# Shaping a minibinder against a Shimia FAS1-like dehydratase domain

The target, from a FAS1-like dehydratase domain-containing protein of Shimia: MGIFDRSTEGHVTPPVEVTLERGAIAFFAETIGEADPVHLDADAAQAAGHPDVLAPATYAVVVGTFAGQKAARQDQPDLLTLINGDLRVLLHGTEAYDYHGPMYAGDTVSVQNEVTGFSDPKGGKLEIAHVTTRITHAERGPIVTATRGIIHRLG

The starting minibinder, 67 residues long: MRVEFYSGEEDDVFYSSISDRVRLVIARSLEQLYKFVEKNGRRIYMYTQLKDKDGDPYYEAILVRNN

Predicted starting complex, target first:
């Protein structure tokens, strides 16, 4: 009965590398009103003990978007297409971010998605795809884990 | 560290409020995205055109505000 392609359970997307650029971080930080100069100016960040401009935590969504754009240029299907998601029956889903450590200008991080499972709550009137997005650094390990539930209304 | 967020739907635009200043949004057309932005007083920081399962375009966008 469900619409999602459940054969994708356990699928892990190829890693996509994203390099964080000082100017892009500073522009984002200024745009969202971050006043702390560690997000804007390398000298200020270094004086505060950071290796370079510190990305705001929410910059993770920009990194994810860059990764998606890069994956698309490599002809990788986006996540919704991968799981056969149908926007016509989509409900608002769930999303949670766990921040494990910082990102700085000059970092190269790896972004991957994993389809962790599917569930059929409300007696199958809803269909949920469970997806985890991981941003990792080769040396420092996990940076961000985003856990999402993508929901179809069936019935 | 956990970040508080919530999701919703308005005028066929689906969103997650990543913070009080940052939203991730899915829209079926740029027209719908711009209408949502105009109504909600945010700015488009960036967007990506993607294709749905039928090959039709849709858009993932980051919306931001300073206040």
């Amino acid at each position: 009965m469900g619409i999602f392609d459940r054969s994708t359970e356990g699928h892990v997307t190829p890693p996509v590398e994203v390099t964080l650029e000082r100017g892009a971080i500073a522009f984002f930080a200024e745009t969202i009103g971050e006043a702390d100069p560690v997000h804007l100016d390398a000298d200020a960040a270094q004086a505060a003990g950071h290796p370079d401009v510190l990305a705001p935590a929410t910059y993770a969504v920009v990194v994810g978007t860059f990764a998606g754009q890069k994956a698309a240029r490599q002809d990788q299907p986006d996540l919704l297409t991968l799981i056969n998601g149908d926007l016509r029956v989509l409900l608002h889903g769930t999303e949670a971010y766990d921040y494990h450590g910082p990102m700085y200008a000059g970092d190269t991080v790896s972004v991957q998605n994993e389809v962790t499972g599917f569930s059929d709550p409300k007696g199958g009137k809803l269909e949920i795809a469970h997806v985890t997005t991981r941003i990792t650094h080769a040396e420092r390990g996990p940076i961000v884990t985003a856990t999402r539930g993508i929901i179809h209304r069936l019935g | 560290m956990r970040v508080e967020f919530y999701s919703g739907e308005e005028d066929d635009v689906f969103y997650s409020s990543i913070s009080d200043r940052v939203r991730l949004v899915i829209a079926r057309s740029l027209e719908q995205l711009y209408k949502f932005v105009e109504k909600n007083g945010r700015r488009i920081y960036m967007y990506t055109q993607l294709k749905d399962k039928d090959g039709d375009p849709y858009y993932e966008a980051i919306l931001v505000r300073n206040n």

The binder's first strand pairs with a target strand at Y97 and Y99. Its sheet covers target helices bearing F27, F28, T31, I32 and T58 through Q69, and also reaches a target loop spanning N84 to G93.

All structures and binding effects here are predicted, not measured. Each round mutates the parent sequence, the best design so far. Mutations and unlabelled residues belong to the binder.

## The target's loops and helical face

Round 1 tests D52E+D56E, and the predicted effect on affinity is detrimental. The longer E52 reaches target L87 but brings its negative charge near target D86, a plausible source of repulsion. D56 only grazes target R88, and E56 finds no lasting partner.

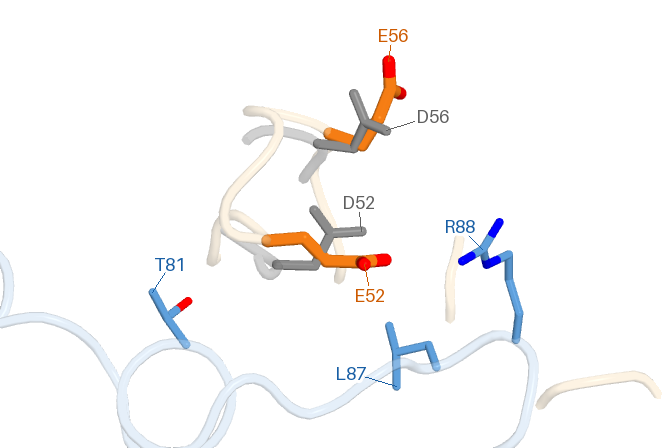
D52E+D56E near target T81, L87 and R88, with old side chains gray, new ones orange and target residues blue. Throughout, dashed lines are the polar contacts of just the one model drawn; only those that persist from model to model count as bonds in the text.

In round 2, M1I+R21T+V22A+T48V greatly weakens predicted binding. In the parent, M1 pairs with target Y99, R21 hydrogen-bonds to the backbone of target I32 and G33, V22 meets target T58, and T48 bonds to target Q69. The mutant cannot be placed reliably, so the cause stays unresolved.

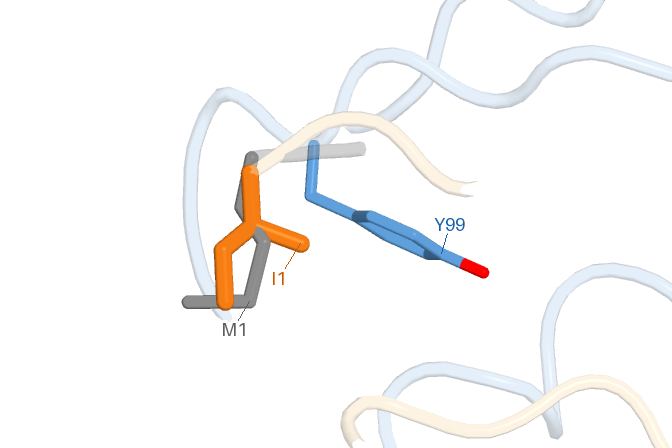
M1I beside target Y99.

Round 3 evaluates E9K+R21K, and the prediction is favorable. Where E9 merely brushes the target loop, K9 hydrogen-bonds to the backbone of target L90, which may explain the gain. K21 keeps its hold on target I32 but gives up the bond to target G33. Both mutations carry forward.

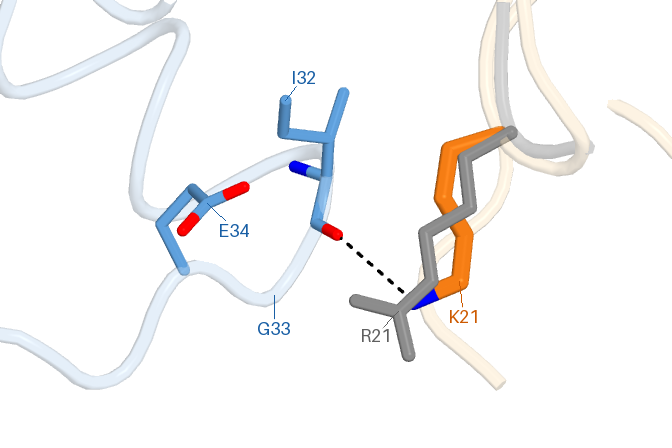
R21K beside target I32, G33 and E34.

Round 4 brings M46I+I62Q, giving a far looser predicted binder than the parent sequence. I46 still covers target T65 and F66. Q62 gains hydrogen bonds to target V61 and T65, but these may not repay the cost of stripping water from an amide where isoleucine lay against target V61 and V62.

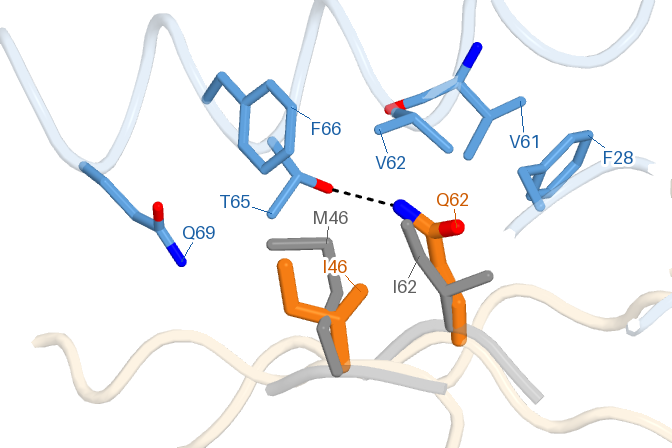
M46I+I62Q among target V61, V62, T65 and F66.

For round 5, R2K+G8Q+V22H+Y45M, the expected effect on affinity is severely detrimental. No dependable complex emerges. The parent's Y45 spans target F27, F28, T31 and V62, so losing its ring is one suspect. Others are the bulkier histidine near target T58 and the change to R2, which forms a salt bridge with target D98.

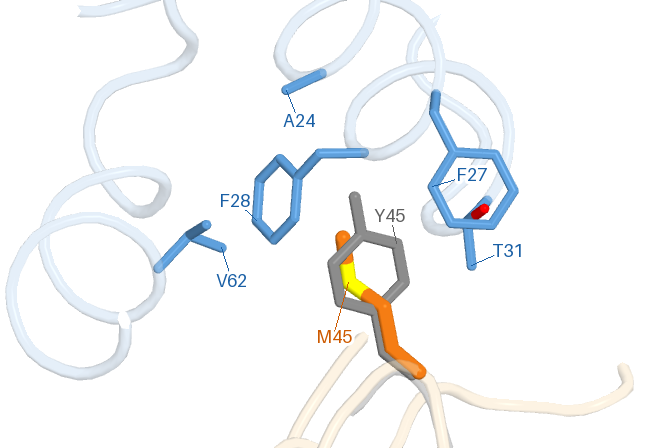
Y45M among target F27, F28, T31 and V62.

In round 6, S7L+G8Y sharply weakens modelled binding. Both original residues sit lightly by target H92, and neither larger replacement gains a firm contact. F5 and S16 lose their contacts with target E95, and K9 its bond to target L90, suggesting that the added bulk shifts this edge.

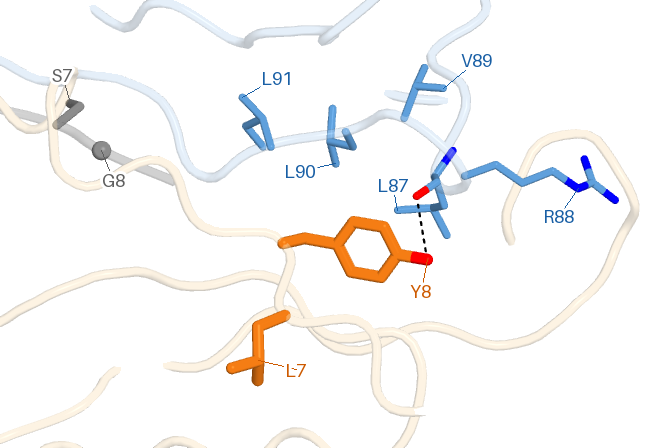
S7L+G8Y near target L87 through L91, with the old binder overlaid on the new pose.

Round 7 assesses F14L+M46L, and the computed call is favorable. L14 keeps target L90 and L91 as partners, and L46 keeps target T65 and F66. The leucines may simply seat the sheet better, since M1 now rests on target Y99, I18 reaches target Y97, and S7 bonds to the backbone of target G93. Both join the parent sequence.

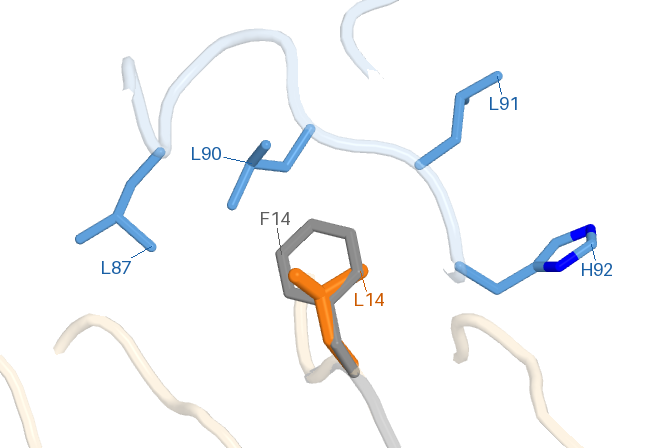
F14L beside target L87, L90, L91 and H92.

## The paired strand and the rim around target D86

With V3F+Y58M, round 8 yields a much looser binder in the model. F3 preserves valine's backbone pairing with target Y97. M58 lies against target L80 and L87 but lacks tyrosine's hydroxyl, and the hydrogen bond to target D78 disappears. The salt bridge from D54 to target R88 goes too, so a loosened rim may contribute.

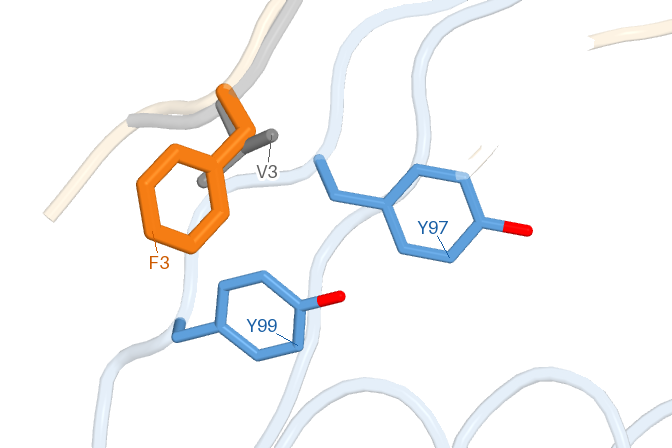
V3F beside target Y97 and Y99.

Round 9 tests F5K+I18H, with a strongly detrimental predicted effect. F5 pairs with the backbone of target E95 and leans on target Y97, whereas K5 does neither. H18 retains isoleucine's partners and adds a hydrogen bond to target Y99, making the disrupted strand pairing the likelier cause.

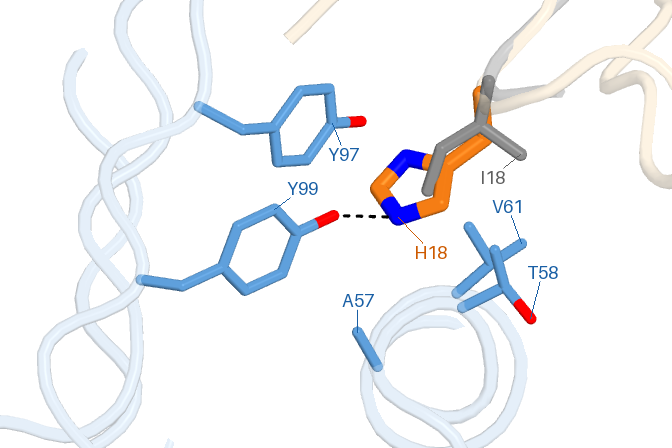
I18H among target T58, V61, Y97 and Y99.

In round 10, M1K+L14V+S19V+K53I greatly weakens computed binding. K1 keeps its backbone bond to target Y99 but loses the packing, and the shorter V14 no longer reaches target L91. Position 19 stays peripheral. I53 gives up lysine's fit along target N84 to D86, and neighboring D54 loses target R88. These losses may add up.

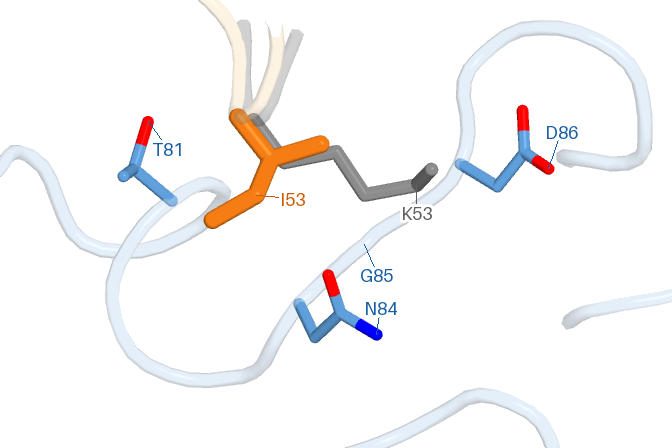
K53I near target T81, N84, G85 and D86.

Round 11 evaluates M1W+S19V+V64K+N66R, and the prediction is highly unfavorable. The mutant's placement is too uncertain to read contacts from. V64 normally rests on target T31 and I32, where a charged lysine would plausibly fit poorly, though tryptophan could also disturb the pairing with target Y99.

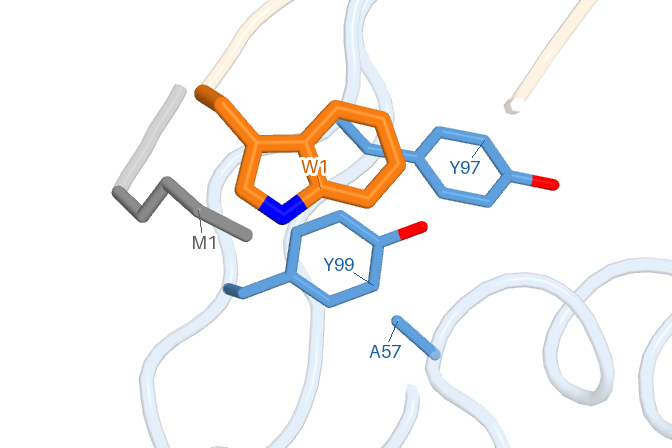
M1W near target A57, Y97 and Y99, with the mutant overlaid on the earlier design's pose.

Round 12 introduces F5E+K53H, producing a far looser predicted binder. E5 keeps phenylalanine's contacts but sets an acid beside target E95, which may repel it. H53 only skims the loop that lysine lies along, and the bridge between D54 and target R88 again breaks.

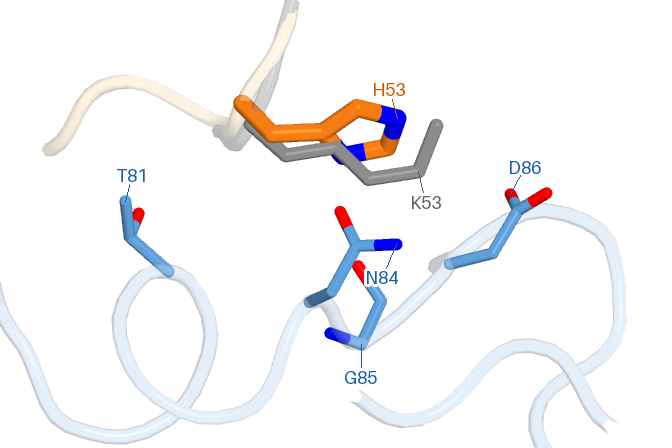
K53H near target T81, N84, G85 and D86.

## The central hydrophobic patch

For round 13, K9P+I18K+L46Q+K51E, the expected effect is severely detrimental, and the model finds no convincing binding mode. I18K puts charge where isoleucine meets target T58, V61 and Y97, while L46Q puts an amide by target F66. Proline also cannot donate K9's hydrogen bond to target L90. Any of these could contribute.

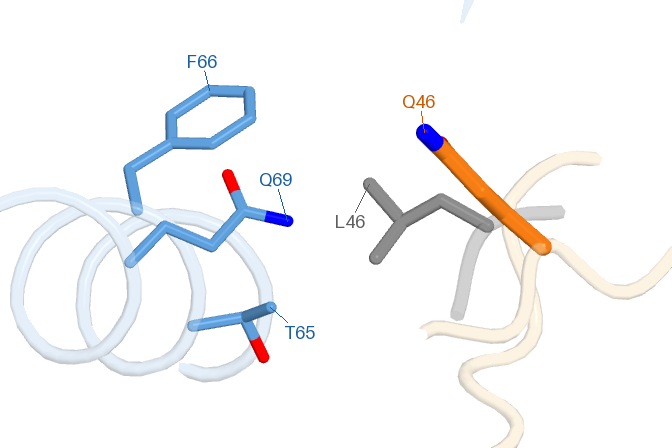
L46Q near target T65, F66 and Q69, with the mutant overlaid on the earlier design's pose.

In round 14, S7T+S16T+L24H+Y45F strengthens predicted binding. The threonines keep serine's hydrogen bonds, T7 to target G93 and T16 to target E95, and add packing against those residues. Threonine's preference for strands may also help. F45 fills tyrosine's site without the hydroxyl, H24 stays against target V61, and E60 gains a bond to target T65. All four carry forward, with their separate contributions unknown.

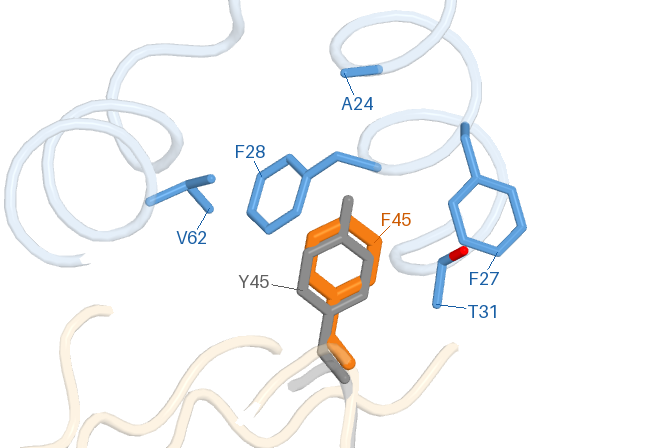
Y45F among target F27, F28, T31 and V62.

## The target strand from E95 to Y99

Round 15 assesses R2E+F5P, and the computed call is very unfavorable. Reversing the charge of R2 removes its salt bridge to target D98. Proline lacks the backbone NH used in strand pairing, which probably helps explain why the first strand's backbone bonds to target E95, Y97 and Y99 all vanish.

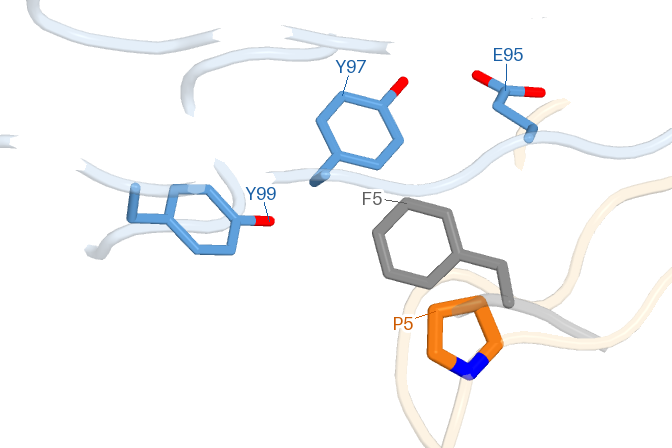
F5P beside target E95, Y97 and Y99.

With F5V+T48V, round 16 gives a binder predicted to be about as tight as the parent sequence, which is retained. V5 preserves the pairing with target E95 and packing against target Y97, so a ring appears unnecessary here. V48 stays on target Q69 and adds target T65.

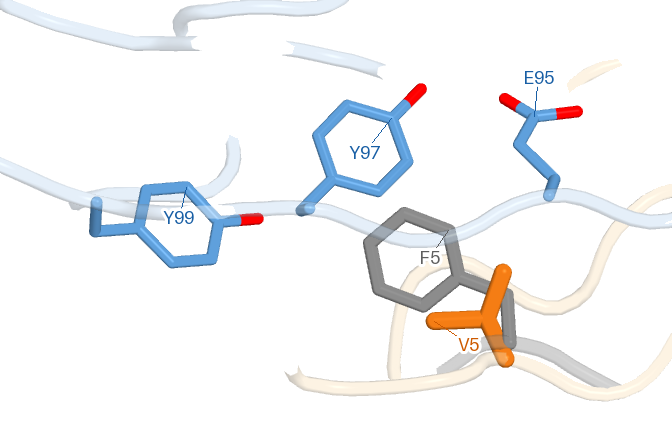
F5V beside target E95, Y97 and Y99.

Round 17 tests F5Y+H24W+F45T+I62H, and the predicted effect is strongly detrimental. Y5 adds a bond to target Y99, W24 reaches target H92 and E95, and H62 bonds to target T65. However, the small T45 largely vacates the patch around target F27 and F28. That loss, perhaps with the polarity at position 62, seems to outweigh the additions.

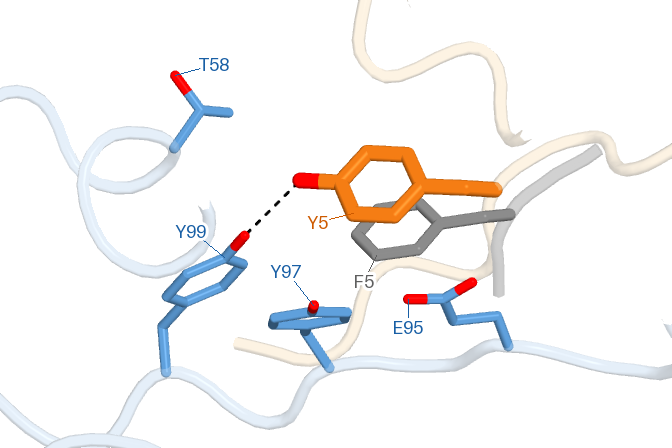
F5Y among target T58, E95, Y97 and Y99.

In round 18, R2H+R28W leaves predicted binding about as it is. H2 trades the salt bridge with target D98 for a hydrogen bond. W28 removes a positive charge near target R88 and extends packing from target L87 to L90. The effects may cancel or each be small, and neither mutation is kept.

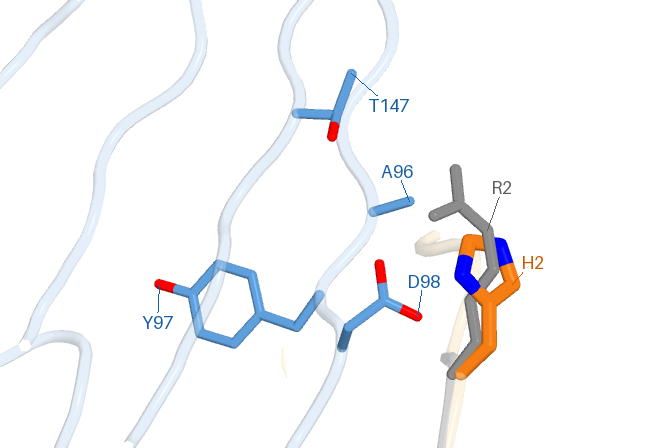
R2H near target A96, Y97, D98 and T147.

## The whole interface

The best design comes from round 14. It carries S7T+E9K+F14L+S16T+R21K+L24H+Y45F+M46L and is predicted to bind far better than the starting design.

Its sequence: MRVEFYTGKEDDVLYTSISDKVRHVIARSLEQLYKFVEKNGRRIFLYTQLKDKDGDPYYEAILVRNN

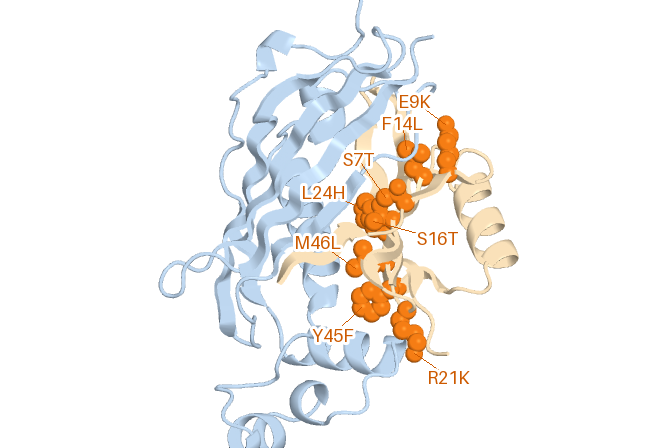
The final complex, with the target pale blue, the binder pale orange and side chains that differ from the start as orange spheres.

Because the mutations come in groups, preferences at single positions remain inferences. The predictions favor a first strand whose positions 1, 3 and 5 pair with target Y99, Y97 and E95, with phenylalanine or valine at position 5. Over the helices they favor nonpolar side chains: an aromatic ring at 45, leucine at 46, and I18, V22, I62 and V64.

Around that core, the favored design has threonines at 7 and 16, K9 reaching the backbone of target L90, and L14 against target L90 and L91. At the rim, K53 lies along target N84 to D86, D54 pairs with target R88, and Y58 bonds to target D78.

The predictions argue against proline or charge at position 5, added bulk at 7 and 8, an acid reaching toward target D86, and polar replacements in the nonpolar core, even when they offer a new hydrogen bond.